# Fitting a minibinder to a bacterial NAD(+) diphosphatase

The surface covered by this binder is a largely hydrophobic helical stretch of a bacterial NAD(+) diphosphatase, flanked by an aromatic patch and a charged loop. The 64-residue minibinder began with a helix and two strands against it. All structures and changes in binding described here were computed, not measured.

Target sequence: MPAQTRLTDDVLSLGGLALHAVHWEATSRHCPRCGEPTARIASESGKRCPRCAYEHYPHLHPAVIVLVKDGDRVLLARKSFWAKGRYGLVAGFVDAGESLEAAACREVLEETGIEIRDLNYVASQYWPFPSQLMVGFTAAYARGDLRVNTAELEDARWFSVDDLPDLPPKLSIARFLLDHFAHPSPV

Starting binder: DSGRLRLRLSDGVTVDLDVSIDDDNNVYLSYELENKSGEDVTDEVEELLVEIVEAIKWYLEYFQ

The binder's helix lay along target V11 to L19 and reached the aromatic patch at W127 and F129. Its strands covered target L17 to V22 and approached R40. Mutations always refer to the binder, and each candidate was built on, and compared with, the best design so far.

## Candidate 1

With V19->M, A55->V, I56->F and Y62->D, the modelled interface deteriorated sharply. No reliable pose emerged, so explanations rest on the old contacts. Binder V19, A55 and I56 had lain against the target helix, where larger side chains may not fit, while aspartate removed the ring that had met target W127 and P169. The starting design was kept.

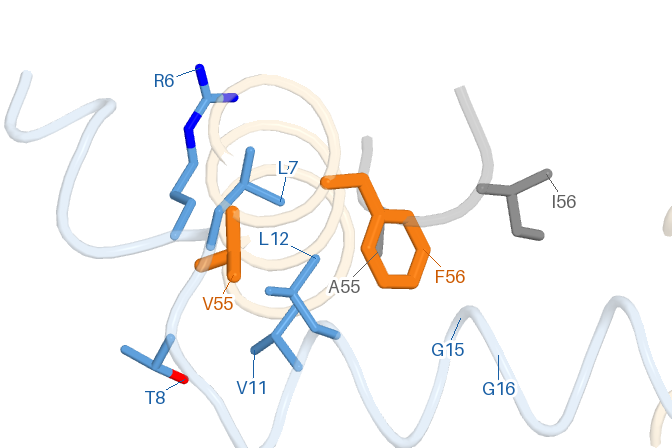
I56->F and A55->V, laid onto the earlier pose near target V11, L12 and G15, with old side chains gray, new ones orange and target residues blue. Dashes in these pictures mark polar contacts in a single prediction; only those that persist from model to model count as bonds in the text.

## Candidate 2

G3->N, R4->Y, Y59->H and F63->H also made the modelled interface much worse, leaving the binder's placement uncertain. Binder Y59 had nestled among target L12, L19, W127, P128 and F129, and binder F63 had touched that same F129. Smaller, more polar histidines may suit this greasy patch poorly, though neither mutation was tested alone.

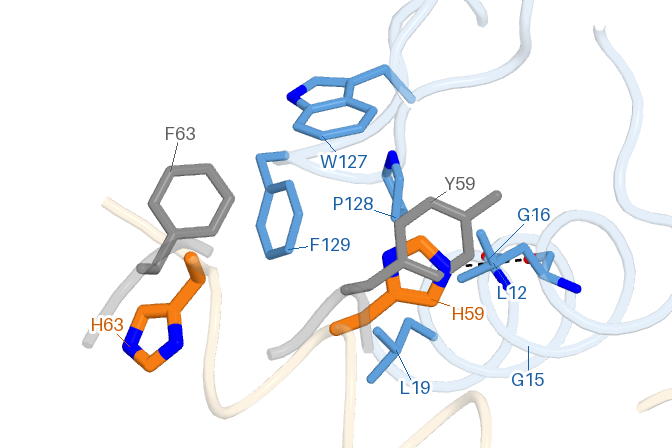
Y59->H and F63->H near target L12, L19, W127 and F129.

## Candidate 3

The modelled interface improved with L5->M, E51->Q and W58->L. Binder M5 kept target L17 and A18 but lost A21, and Q51 still met target V11. Leucine 58 retained only target L171 from the tryptophan's broad footprint, while binder Y59 now reached L171 too. The contacts do not readily explain the gain. All three mutations were carried forward.

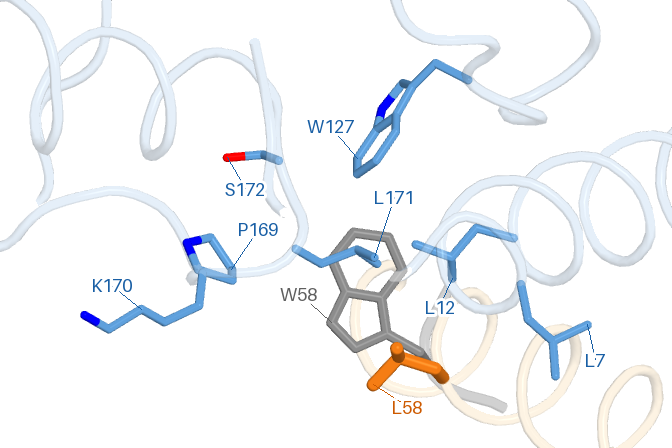
W58->L among target L7, L12, W127, P169 and L171.

## Candidate 4

Combining V19->F, Q51->S and L60->I caused a large deterioration in the modelled interface. Binder V19 had touched target A18 and V22, but phenylalanine kept only A18, suggesting that the ring fitted poorly against the helix. Binder S51 still met target V11, and position 60 remained marginal. Candidate 3 stayed the best design so far.

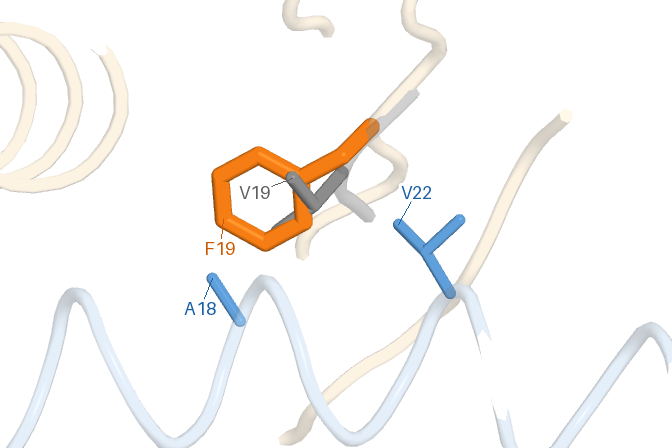
V19->F beside target A18 and V22.

## Candidate 5

After S2->T, R4->F, V53->T and K57->N, the modelled interface improved. Binder R4 had placed a positive charge near target R40. Phenylalanine removed that repulsion and lay against target R40, S43 and E44, a plausible source of the gain. Binder R6 also formed a hydrogen bond to target S43, and binder M5 reached target L14. The other mutated positions had little or no contact, and all four changes were retained.

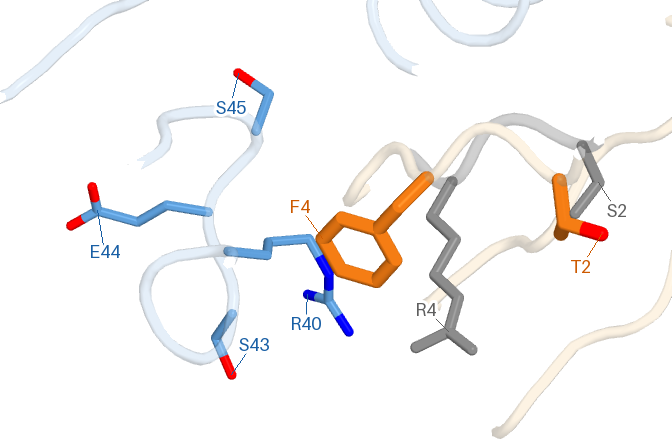
R4->F and S2->T, with target R40, S43, E44 and S45.

## Candidate 6

D1->E, E54->Q, A55->L and L58->F led to a severe deterioration, and the model could not settle on a pose. Binder A55 had sat against target V11 and L12, and binder L58 against target L171. Crowding at 55 is a reasonable suspicion, whereas bulk alone is less convincing at 58, which had once held tryptophan. Candidate 5 remained in place.

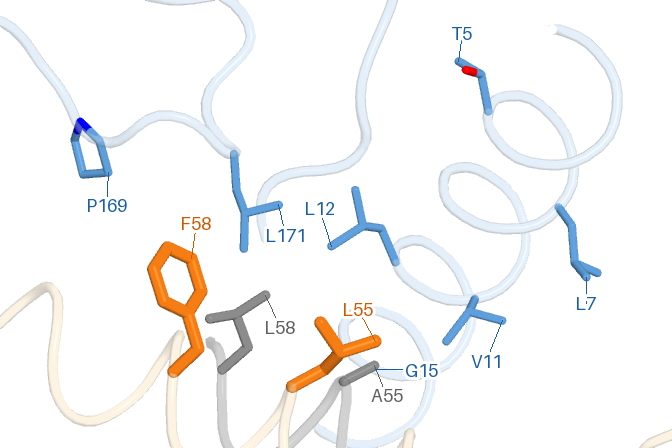
A55->L and L58->F near target V11, L12 and L171.

## Candidate 7

The modelled interface deteriorated under F4->E, Q51->Y and Y59->W. Binder E4 formed a salt bridge with target R40 but gave up the ring's packing, and the bridge from binder D1 to target R29 disappeared. Binder W59 still hydrogen-bonded to the backbone of target L12 but no longer packed against that residue, while Y51 stayed on target V11. A new charge pair was not enough to offset the other changes.

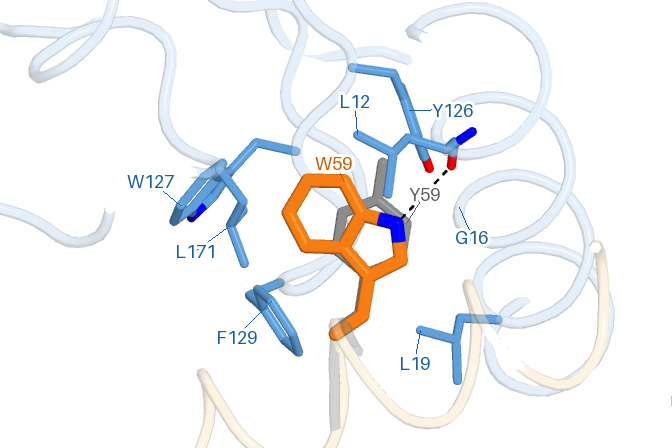
Y59->W among target L12, L19, W127, F129 and L171.

## Candidate 8

D1->E, R6->T and Y59->R together made the modelled interface far worse. Binder E1 preserved the salt bridge to target R29, but T6 lost the hydrogen bond to target S43. Arginine 59 kept the backbone hydrogen bond while losing packing against target L12, G15, W127 and L171. A charge in this hydrophobic pocket was probably costly.

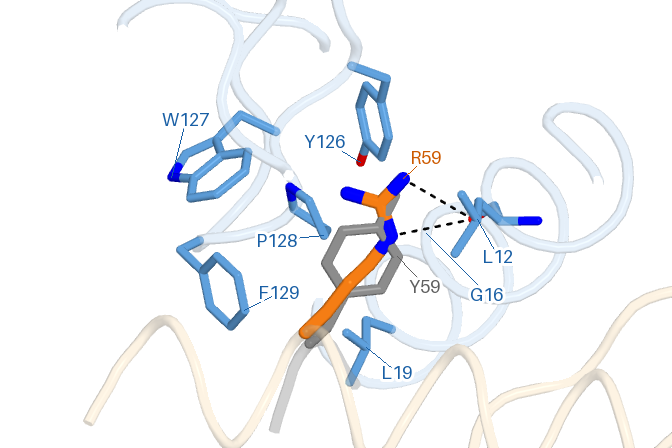
Y59->R near target L12, L19, W127 and F129.

## Candidate 9

E39->V, I56->V and F63->A improved the modelled interface. Binder V56 kept target G15 and L19 but left A18, A63 still touched target F129, and V39 made no lasting contact. Elsewhere, binder L7 and L48 took over from M5 on target L14, and binder L58 reached target L7. Smaller side chains may have let the binder settle differently. This became the best design so far.

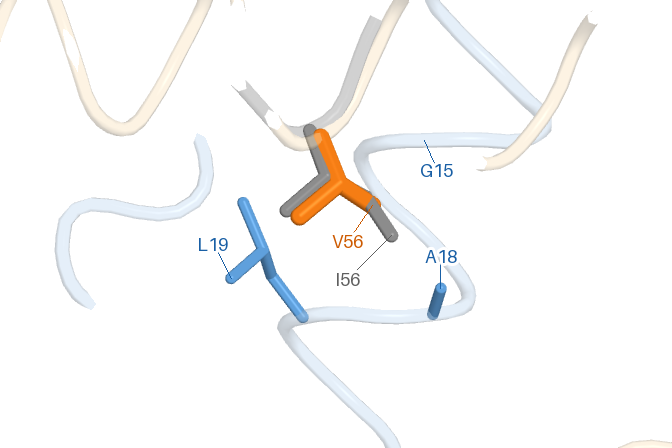
I56->V against target G15, A18 and L19.

## Candidate 10

With V19->I, S20->E and L29->M, the modelled interface deteriorated. Binder I19 touched target A18 and V22 just as valine had, E20 lost a faint contact with target V22, and M29 stayed off the interface. The contacts offer no clear cause, although a tight fit at 19 would agree with earlier candidates.

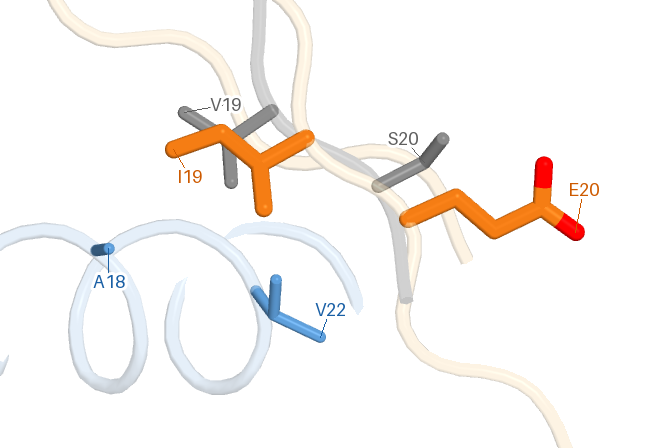
V19->I and S20->E beside target A18 and V22.

## Candidate 11

D1->G, F4->Y, Y59->F and E61->D left the modelled interface essentially unchanged. Binder F59 kept the tyrosine's packing without its hydrogen bond to target L12, and Y4 matched the contacts of phenylalanine. Glycine 1 gave up the salt bridge to target R29, and D61 was clear of the target. Neither polar link appeared essential. Candidate 9 was kept.

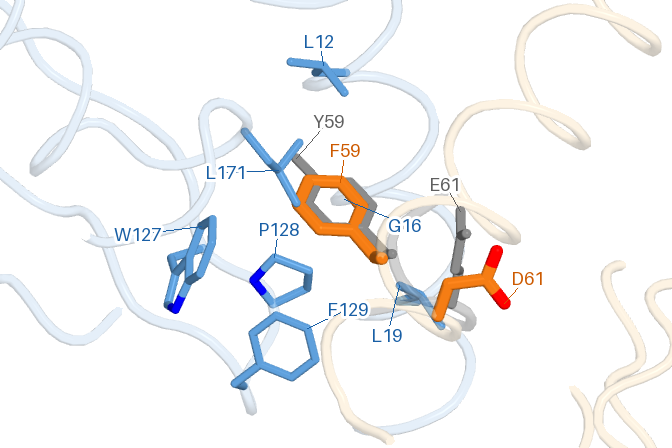
Y59->F and E61->D, with target L12, L19, W127 and F129.

## Candidate 12

A steep deterioration followed D1->F, I52->L, Y59->H and E61->P, with no dependable pose. Histidine again replaced the tyrosine in the hydrophobic pocket, and leucine reshaped the side chain that had met target L14. Proline, which cannot donate a backbone hydrogen bond, may also have distorted the binder's helix. These effects could not be separated.

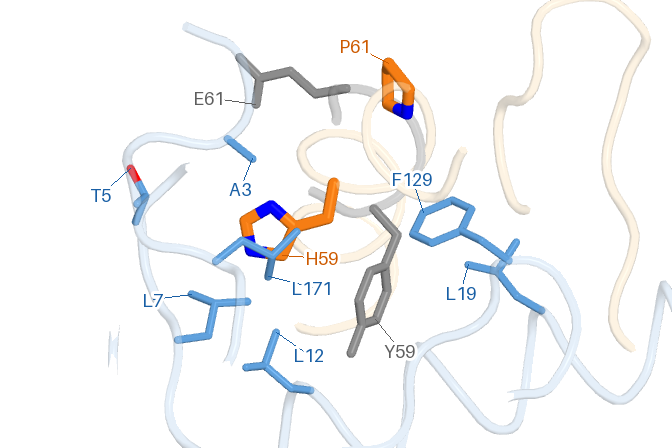
Y59->H and E61->P, laid onto the earlier pose near target L7, L12, L19 and F129.

## Candidate 13

The modelled interface held steady with D1->G, S37->T and V50->A. Binder positions 37 and 50 had no stable target contacts before or after. Glycine 1 again lost target A26 and R29 and only grazed V22, strengthening the inference that the terminal salt bridge contributed little. The mutations were not adopted.

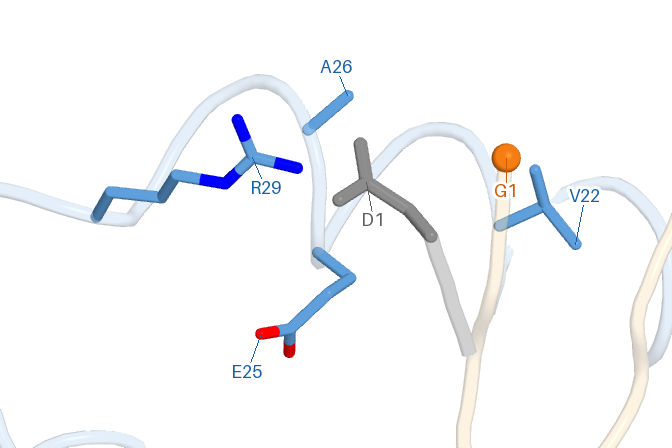
D1->G near target V22, E25, A26 and R29.

## Candidate 14

D1->F, F4->E, A55->E and Y59->M brought a large deterioration, and the binder could not be placed reliably. Glutamate 55 put a larger, charged side chain where alanine had faced hydrophobic target V11, a likely liability. The rings that had met target R40 and the W127 pocket were removed at the same time, so the cause remained uncertain.

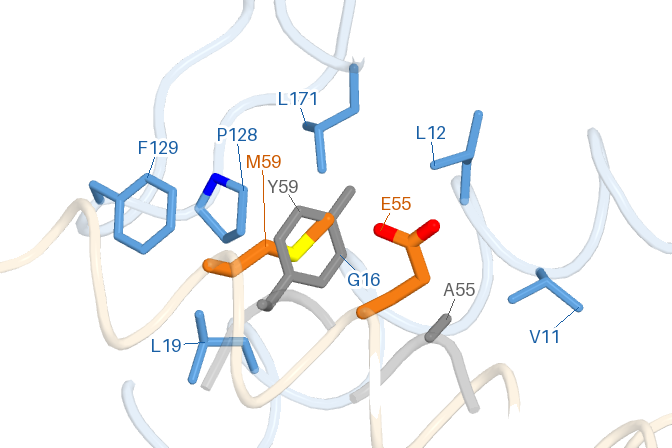
Y59->M and A55->E near target V11, L12, L19 and F129.

## Candidate 15

On introducing F4->R, R6->Q, E54->V and Y62->Q, the modelled interface deteriorated. Arginine 4 restored the like-charge pairing with target R40 and lost target S43 and E44, and binder Q6 also left S43. Glutamine 62 kept target W127, P169 and L171 but not F129. Closer contact between binder V54 and target L7 did not make up the difference.

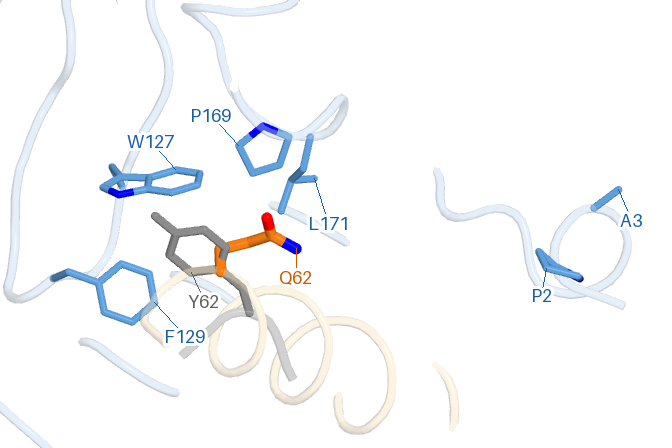
Y62->Q beside target W127, F129, P169 and L171.

## Candidate 16

Q51->L, E54->W and A63->L worsened the modelled interface. The new side chains met target V11, L7 and F129, respectively, all seemingly suitable hydrophobic partners. However, binder L7 and L48 both lost target L14, hinting that the added bulk shifted the binder away from contacts it already had.

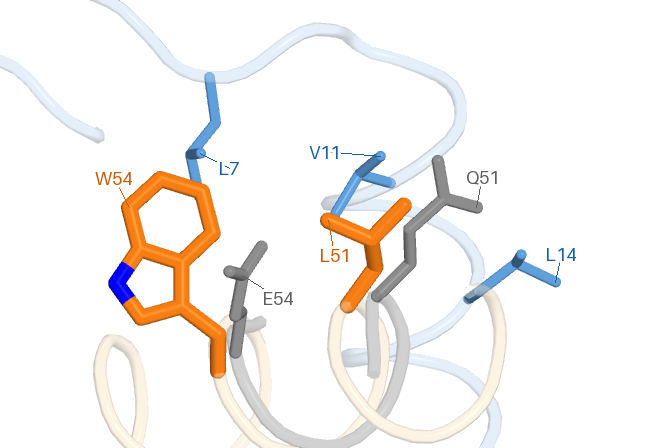
Q51->L and E54->W near target L7, V11 and L14.

## Candidate 17

D1->I, M5->F, A55->G and Y59->M produced no appreciable change in the modelled interface. Binder M59 lacked the hydrogen bond but still met target L12, L19, W127, P128 and F129, so methionine alone was unlikely to explain candidate 14. Binder G55 only brushed the target helix, F5 kept target L17 and A18, and I1 traded the salt bridge for contact with target E25. Candidate 9 was retained.

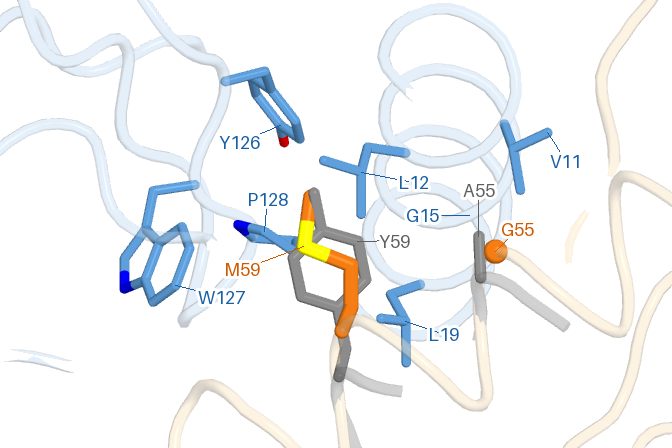
Y59->M and A55->G among target V11, L12, G15, L19 and W127.

## Candidate 18

With V19->Y, I21->V and V56->L, the modelled interface deteriorated greatly, even though binder Y19 added a hydrogen bond to the backbone of target A18. Binder L56 exchanged target G15 for A18, and V21 remained peripheral. Binder D1 lost target A26 and R29, and binder F4 lost target S43. Larger residues at 19 and 56 may have displaced the binder.

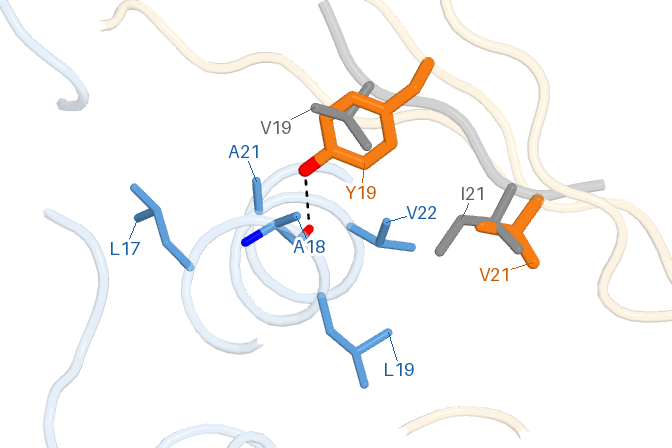
V19->Y and I21->V against target A18, L19 and V22.

## The resulting design

Candidate 9 was the best overall, with a confidently modelled interface predicted to be far better than the starting one. It carried S2->T, R4->F, L5->M, E39->V, E51->Q, V53->T, I56->V, K57->N, W58->L and F63->A.

Final binder: DTGFMRLRLSDGVTVDLDVSIDDDNNVYLSYELENKSGVDVTDEVEELLVQITEAVNLYLEYAQ

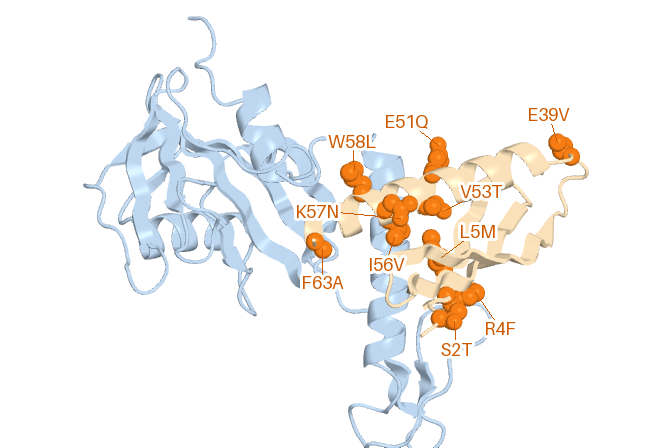
The whole final complex, with the target pale blue, the binder pale orange and side chains that differ from the start as orange spheres.

## What this target wants

Because mutations came in groups, these preferences are inferences. The predictions favor a hydrophobic side chain at binder position 59, filling the pocket of target L12, L19, W127, P128 and F129. Tyrosine, phenylalanine and methionine were all accommodated, whereas histidine, arginine and tryptophan appeared only in poorer designs. Alongside it, they favor binder L58 against target L171, binder Y62 over the aromatic patch, and a small residue at 63.

Against the target helix, the predictions favor compact side chains: valine at binder 19 and 56, and alanine or glycine at 55. Binder L7, L48 and I52 cover target L14, and a hydrophobic residue at binder 5 covers target L17 and A18. At binder 4, an uncharged aromatic ring is preferred beside target R40, while position 1 is fairly permissive.

The changes to avoid, by these predictions, are extra bulk at binder 19, 55 and 56, charge at 4 or in the hydrophobic pocket, and trading close packing for an isolated salt bridge or hydrogen bond.